# Fitting a minibinder to the charged face of SRP19

A protein surface that mixes arginines with nonpolar patches poses a chemical problem: a binder must accommodate charged and greasy groups side by side, and repay the cost of stripping water from any polar atom it buries. Here that surface belonged to the signal recognition particle 19 kDa protein (SRP19) from Rhabditida nematodes, and the binder was a helical protein of 71 residues. All structures and outcomes below came from computation, not from experiments.

Target sequence: MAVQYKMKPLSDECRWICIYPLYMNSRKTIAQGRRVSKNKAVDSPTAQEIFDILSNAGMKVKLEKQKMHPLDPNRDANSQGRVRVQLRNDDGSLCDQKFPTRMSLMLYACEMVPKLKTRQVGGGIASQTSSGGGIGGGKANKKKKR

Starting binder: SLKEILDNILDSSFQFKKNVLQILIFQEGYDELEVFVWKLWKNGSKKKKGKYKNLIKVLRIIEKEEERKFQ

Computed backbone of the complex, before any changes:
Amino acid sequence: MAVQYKMKPLSDECRWICIYPLYMNSRKTIAQGRRVSKNKAVDSPTAQEIFDILSNAGMKVKLEKQKMHPLDPNRDANSQGRVRVQLRNDDGSLCDQKFPTRMSLMLYACEMVPKLKTRQVGGGIASQTSSGGGIGGGKANKKKKR
Amino acid sequence: SLKEILDNILDSSFQFKKNVLQILIFQEGYDELEVFVWKLWKNGSKKKKGKYKNLIKVLRIIEKEEERKFQ
């Protein structure tokens, strides 16, 4: 009979680390589940935002929209979900040297959340200066009906 | 059951907790196990809540040691 109790490799999604929005939320206390220091945390991050940021950074990630941290109350629906991310290869080496720990991934995500276009007001500056001249082309597919 | 195993080690030594938790991390995955302990904490008696939090502390020590192992 095949042995089903053997080790699961680190590349198996069940071994990937999980990042919950709660860990990064500046509106939460440490006792409520925040793990990032308050001055580095961000206001009400979402699992989708974390997924997009880490995916764009080249990590292998999975968004699990229906998984909520037990400390996260139901009324905080914006913090629903979690992101799974592969930190280490099967031999234990890091998938990316920039991200040696769960905290490093969370700190990076916290840095990038305020820079997301969805977090910037539509009338805000696309760039403070056009110093490179290579500012991305306009995305005018958004209808401004409001 | 996973709850029975965890409850049975609540009053055990640090090293024994650590040994059992390392086996459970291997079987369940670190994050699934941590979440499960938080669920036990949430539903636990006042006396057990502190003991479940201690299991969380041991889990985080294990995570930190694992991170250093590959540096």
């Amino acid at each position: 009979m095949a042995v089903q109790y053997k080790m699961k490799p680190l590349s198996d999604e069940c071994r990937w680390i999980c990042i919950y929005p709660l860990y990064m939320n500046s509106r939460k206390t440490i006792a409520q589940g925040r793990r990032v220091s308050k001055n580095k945390a961000v206001d009400s991050p979402t699992a989708q935002e974390i997924f997009d940021i880490l995916s764009n950074a080249g990590m292998k990630v999975k968004l699990e929209k229906q998984k909520m941290h037990p400390l996260d109350p139901n009324r905080d629906a914006n913090s629903q979900g979690r992101v799974r991310v592969q930190l280490r290869n099967d031999d234990g080496s890091l998938c990316d040297q920039k991200f040696p720990t769960r905290m490093s991934l969370m700190l990076y995500a916290c840095e990038m959340v305020p820079k997301l276009k969805t977090r910037q007001v539509g009338g805000g500056i696309a760039s403070q200066t056009s110093s490179g001249g290579g500012i991305g082309g306009g995305k005018a597919n958004k209808k401004k009906k409001r | 059951s996973l709850k029975e195993i965890l409850d049975n080690i609540l009053d055990s030594s640090f090293q024994f907790k650590k040994n059992v938790l390392q086996i459970l991390i291997f079987q369940e995955g670190y994050d699934e196990l941590e979440v499960f302990v938080w669920k036990l904490w949430k539903n636990g008696s006042k006396k057990k809540k502190g003991k479940y939090k201690n299991l969380i502390k041991v889990l985080r020590i294990i995570e930190k040691e694992e991170e250093r192992k590959f540096q």

Each design was built from, and compared with, the best one so far, called the working design. Mutations always refer to the binder.

## Around the target's Tyr23, Arg35 and Pro70

The first design was Tyr30→Asp/Glu34→Arg/Arg60→Gln. Tyr30 had grazed the target's Arg102, Glu34 had hydrogen-bonded to its Tyr23, and Arg60 had lain against its Arg35 despite their like charges. The result was a large predicted loss, with no reliable placement of the binder. Arg34 may have brought unwelcome positive charge near the target's Arg35.

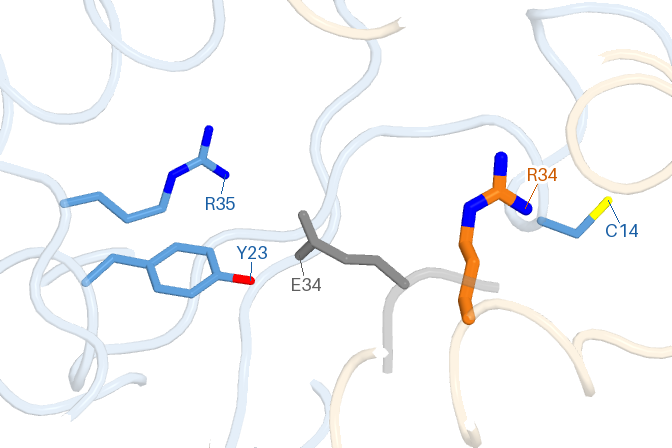
Glu34→Arg overlaid on the earlier pose near Cys14, Tyr23 and Arg35, with the old side chain gray, the new one orange and target residues blue. Dashes in these pictures mark polar contacts in a single prediction; the discussion ignores those that don't recur across predictions.

In Phe26→Ile/Val35→Tyr/Phe70→Tyr, the old residues had rested on the target's Met7, its Tyr20 and Pro70, and its Arg88, respectively. A predicted gain made this the working design. Ile26 and Tyr70 kept the same partners, Tyr35 packed only on Pro70, and the binder's Glu32 lost its salt bridge to the target's Arg82. Aromatic rings often stack well on proline, but these contacts did not explain the gain.

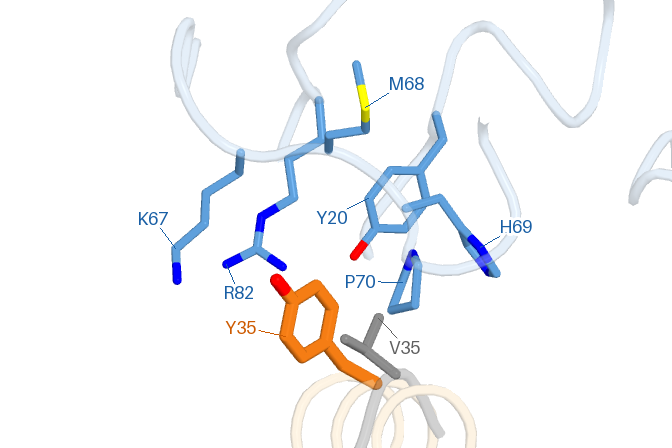
Val35→Tyr beside the target's Tyr20, His69 and Pro70.

Tyr30→Trp/Glu34→Ala/Lys39→Glu altered light contacts with the target's Arg102 (from Tyr30) and its Tyr23 and Arg35 (from Glu34), along with Lys39's packing on its Pro70. A large predicted loss followed, and the complex became uncertain. Glutamate offers a shorter hydrocarbon stretch than lysine, so it may have covered the proline poorly.

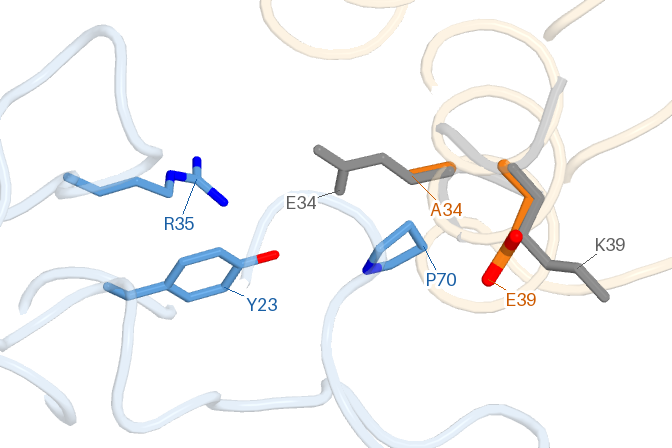
Lys39→Glu/Glu34→Ala on the earlier pose, with the target's Tyr23, Arg35 and Pro70.

## The strand at the target's Ile17 and Cys18

Ile25→Leu/Glu28→Phe/Asp31→Glu replaced two residues that brushed the target's Arg15 and Cys14, plus a much busier one. Asp31, in the binder's third helix, had packed on the target's Ile17 and Cys18, hydrogen-bonded to the Cys18 backbone and formed a salt bridge with Arg102. The predicted loss was large.

Glu31 kept those interactions, while Leu25 and Phe28 made no lasting contact. The binder's Glu32 regained the target's Arg82 and Tyr70 reached its Leu10 and Gly92, but Arg60 and Glu63 let go of its Arg35, and Glu67 of its Thr101. Glutamate's extra methylene may have shifted the binder at its fourth helix's expense.

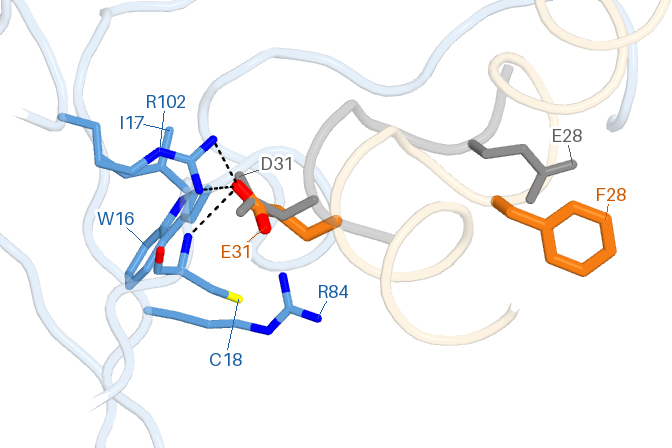
Asp31→Glu/Glu28→Phe with the target's Ile17, Cys18, Arg84 and Arg102.

Asp31→Glu/Tyr35→Asp/Glu63→Lys changed that strand contact together with Tyr35, which lay on the target's Pro70, and Glu63, which bridged its Arg35 and Arg102. This gave a large predicted loss and no trustworthy pose. A lysine between arginines would plausibly have turned attraction into repulsion.

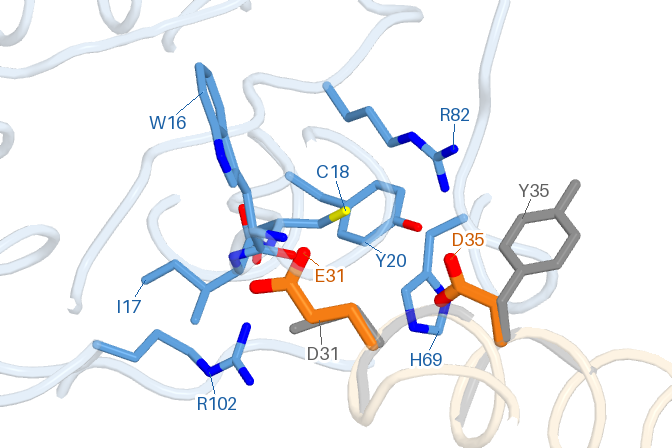
Asp31→Glu/Tyr35→Asp on the earlier pose, near the target's Cys18, Tyr20 and Arg102.

Asp31→Trp/Tyr35→Trp/Lys42→Tyr put aromatic rings at the strand contact and at two positions touching the target's Pro70. The design suffered a large predicted loss, and its docking was unresolved. Tryptophan is bulky and cannot accept a backbone hydrogen bond as aspartate does, which probably mattered at position 31.

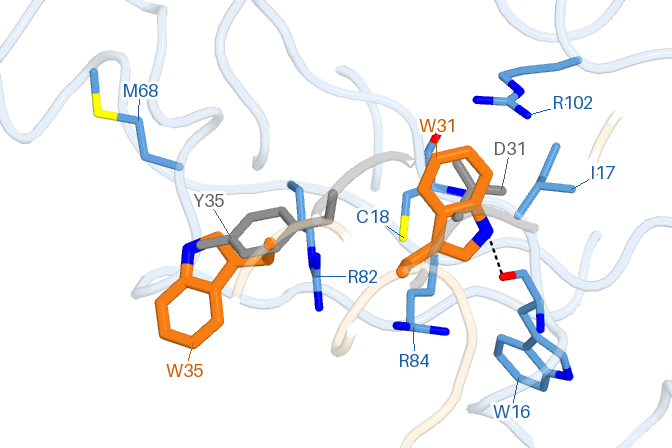
Asp31→Trp/Tyr35→Trp beside the target's Ile17, Cys18, Met68 and Arg102.

In Asp31→Lys/Trp38→Val/Trp41→Ile, the strand-binding aspartate changed alongside Trp38, which covered the target's His69, Pro70 and Leu71, and Trp41, which also met Leu71. The outcome was a large predicted loss without a dependable complex. Smaller side chains likely left that loop exposed, while Lys31 would have faced a like charge in the target's Arg102.

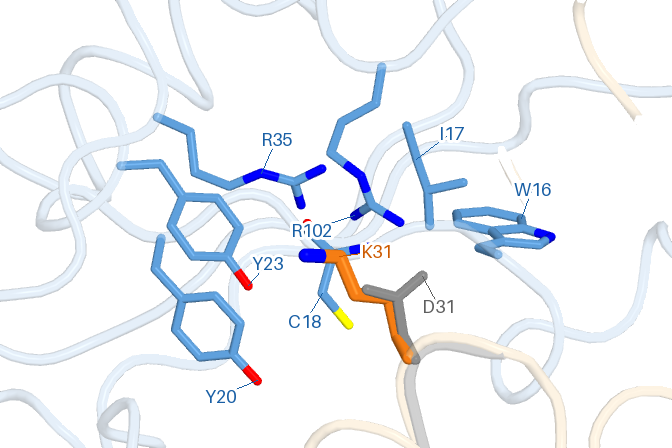
Asp31→Lys on the earlier pose, with the target's Ile17, Cys18 and Arg102.

## From the target's Arg88 and Thr101 to Met7

Glu63→Leu/Glu67→Leu/Tyr70→Phe made the fourth helix greasier where it had paired with the target's Arg35 and Arg102 and packed on its Thr101 and Arg88, respectively. It produced a large predicted loss, leaving the binder's position unclear. Phe70 had been compatible with the starting interface, so the missing acids were the likelier cause.

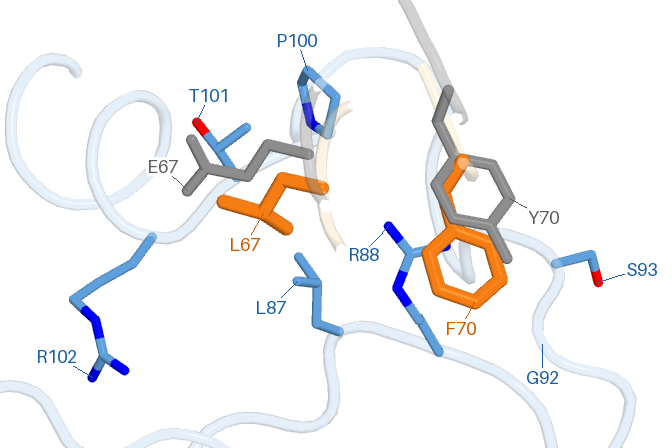
Tyr70→Phe/Glu67→Leu on the earlier pose, near the target's Arg88, Thr101 and Arg102.

For Ile26→Gln/Glu66→Val/Glu67→Ala, Ile26 had leaned on the target's Met7 and Glu67 on its Thr101, while Glu66 had no regular partner. The prediction was a large loss. Gln26 still met Met7, Val66 stayed clear, and the binder's Glu32 recovered the target's Arg82, but Ala67 scarcely reached Thr101. Thinner packing there, or less negative charge facing a basic target, may have contributed.

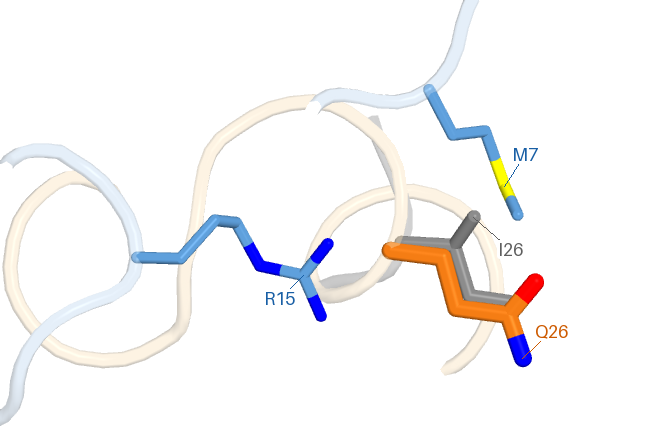
Ile26→Gln beside the target's Met7 and Arg15.

Ile26→Val/Asp31→Gly/Glu32→Met shortened the residue on the target's Met7, removed the side chain at its strand and neutralized the partner of its Arg84. Here a large predicted loss came with no credible pose. Neither glycine nor methionine can form a salt bridge, a likely handicap at these positions.

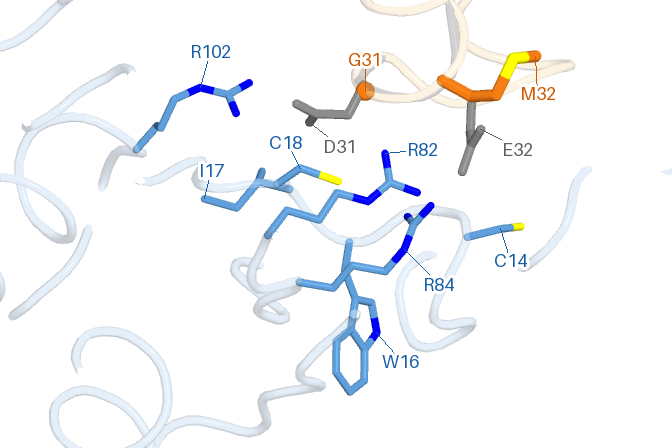
Asp31→Gly/Glu32→Met on the earlier pose, with the target's Cys18, Arg82, Arg84 and Arg102.

Ile26→Leu/Arg60→Gly/Glu66→Asn changed the residues lying on the target's Met7 and Arg35, plus the unpartnered Glu66. This was a predicted loss, though a milder one. Leu26 stayed on Met7, while Gly60 and Asn66 held no contact. The target's Arg35 switched from the binder's Glu63 to Glu34, and its Arg82 rejoined Glu32. Any relief of repulsion was perhaps outweighed by lost packing or by glycine loosening the helix.

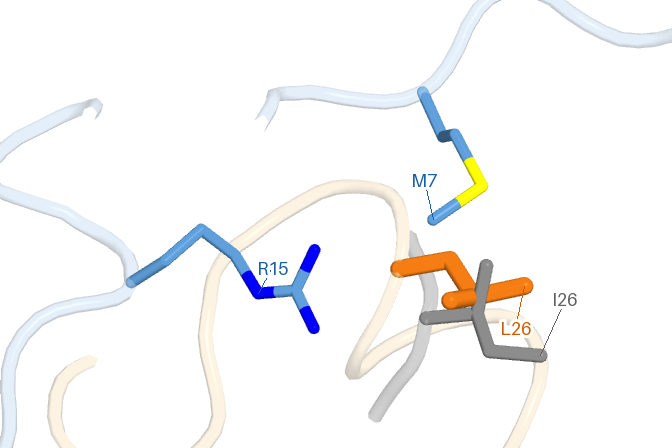
Ile26→Leu next to the target's Met7 and Arg15.

## Between the target's Arg102 and its Pro70 loop

Asp31→Arg/Lys39→Arg/Lys42→Gln reversed the charge paired with the target's Arg102 and replaced both lysines on its Pro70. The design registered a large predicted loss and could not be placed with confidence. Repulsion between the binder's Arg31 and the target's Arg102 was a plausible cause.

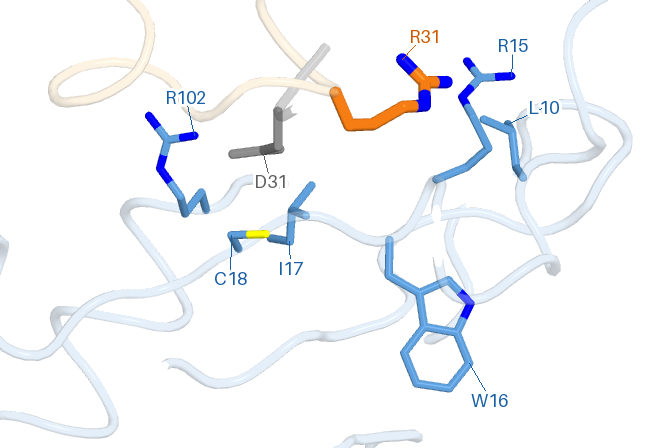
Asp31→Arg near the target's Ile17, Cys18 and Arg102.

Glu28→Asp/Asp31→Leu/Tyr35→Phe altered a glancing contact with the target's Cys14, the strand contact and the ring on its Pro70. A large predicted loss resulted, with no settled pose. Leucine resembles aspartate in shape but lacks its carboxylate, suggesting that packing alone was insufficient there.

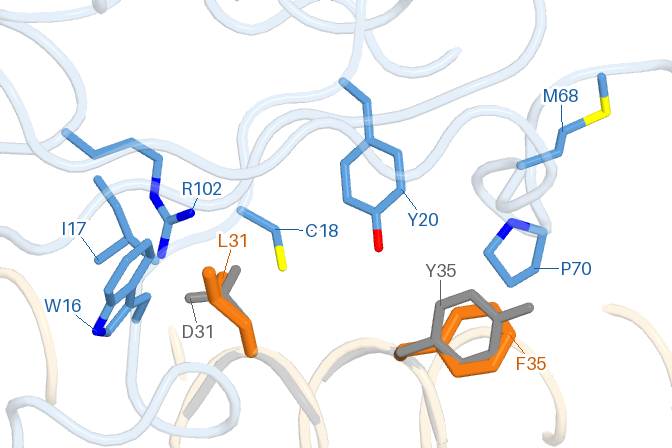
Asp31→Leu/Tyr35→Phe on the earlier pose, beside the target's Cys18, Tyr20, Pro70 and Arg102.

Asp31→Glu/Arg60→Tyr/Glu66→Ala lengthened the acid at the target's strand, replaced the neighbor of its Arg35 and trimmed a residue without a partner. This also brought a large predicted loss and an uncertain complex. Glu31 had now accompanied large losses in different backgrounds, hinting that length mattered as well as charge.

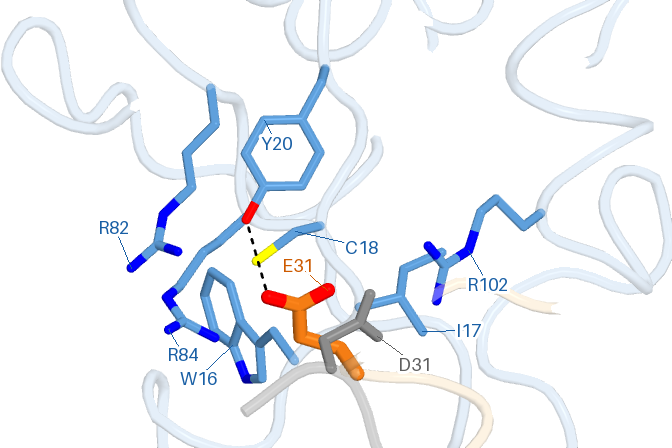
Asp31→Glu with the target's Ile17, Cys18 and Arg102.

Asp31→Val/Glu32→Trp/Glu63→Gln removed the acids that paired with the target's Arg102, Arg84 and Arg35. The predicted loss was large, and no convincing arrangement emerged. Those arginines were presumably left without countercharges.

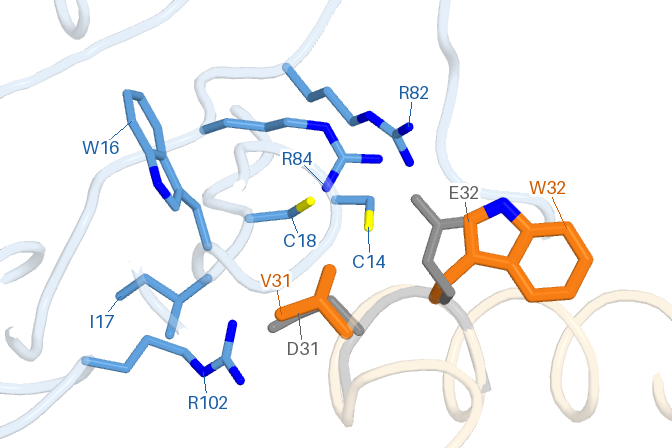
Asp31→Val/Glu32→Trp on the earlier pose, near the target's Cys18, Arg82, Arg84 and Arg102.

With Glu34→Gln/Lys42→Glu/Glu63→Leu, the old side chains had skimmed the target's Tyr23 and Arg35, rested on its Pro70, and bridged its Arg35 and Arg102, respectively. The design showed a large predicted loss and lacked a reliable pose. Neutralizing both acids near Arg35 may have been costly even with Asp31 intact.

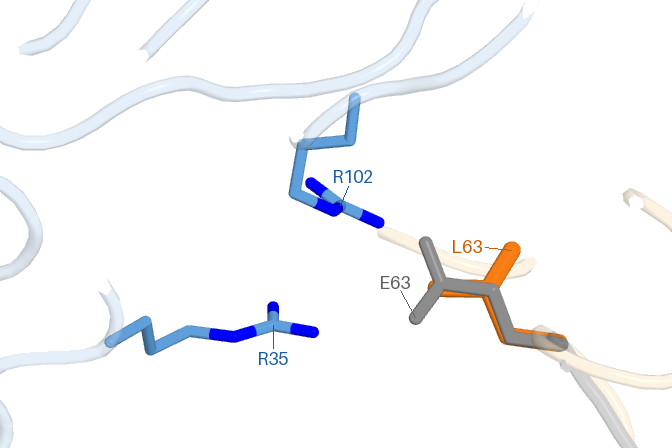
Glu63→Leu on the earlier pose, with the target's Arg35 and Arg102.

Ile26→Gly/Tyr35→Thr/Glu66→Asp shrank the residues on the target's Met7 and Pro70 and shortened the unpartnered acid. It delivered a predicted gain and became the working design.

Gly26 formed a backbone-to-backbone hydrogen bond with the target's Lys8, perhaps because losing the side chain let the chains approach. Thr35, branched like the original valine, packed on both Tyr20 and Pro70 of the target, and Asp66 lightly touched its Arg88. The binder's Glu32 regained the target's Arg82, and Lys42 hydrogen-bonded to the Pro70 backbone. No mutation could be credited individually.

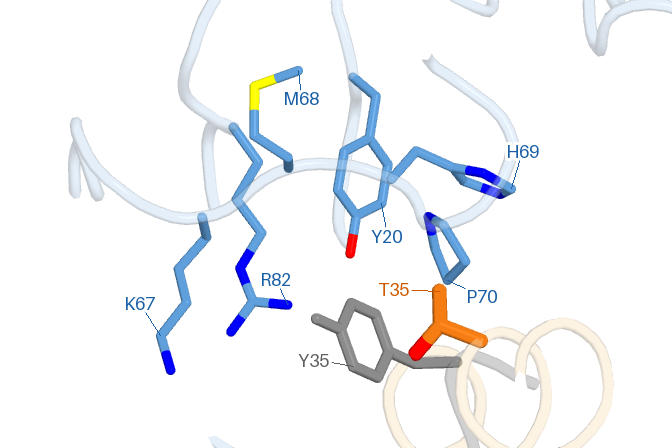
Tyr35→Thr beside the target's Tyr20, His69 and Pro70.

## What this surface asks of a binder

That design was the best overall, a predicted gain over the start with a confidently modelled interface. It carried Phe26→Gly/Val35→Thr/Glu66→Asp/Phe70→Tyr.

Final binder: SLKEILDNILDSSFQFKKNVLQILIGQEGYDELETFVWKLWKNGSKKKKGKYKNLIKVLRIIEKEDERKYQ

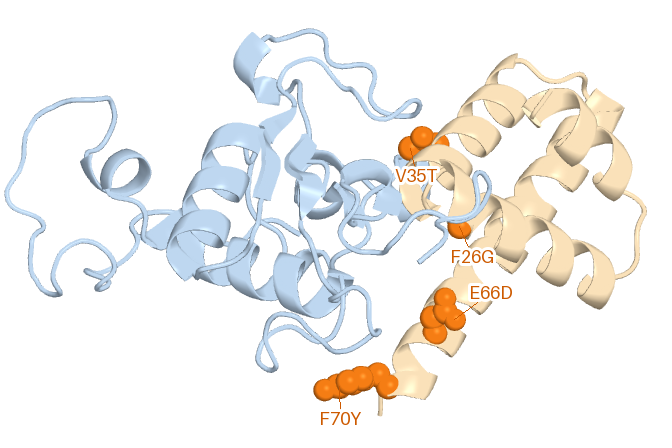
The whole final complex, with the target pale blue, the binder pale orange and side chains that differ from the start as orange spheres.

The predictions favor acids facing the target's arginines: the binder's Asp31 for Arg102 and the Cys18 backbone, Glu32 for Arg82 and Arg84, and Glu63 for Arg35 and Arg102. Every design that replaced one of these acids was a large predicted loss, although other mutations always came along.

They also favor keeping the target's His69–Leu71 loop covered by the binder's Trp38 and Trp41, with Lys39 and Lys42 against Pro70. The best design paired a small branched residue at binder position 35 with glycine at 26, and kept Glu67 on the target's Thr101 and an aromatic ring at 70 on its Arg88.

The changes to avoid, on this evidence, are neutralizing or reversing those acids, lengthening Asp31 and shrinking the tryptophans. Even the awkward-looking like-charge contact between the binder's Arg60 and the target's Arg35 deserves caution, since no design that removed it yielded a predicted gain.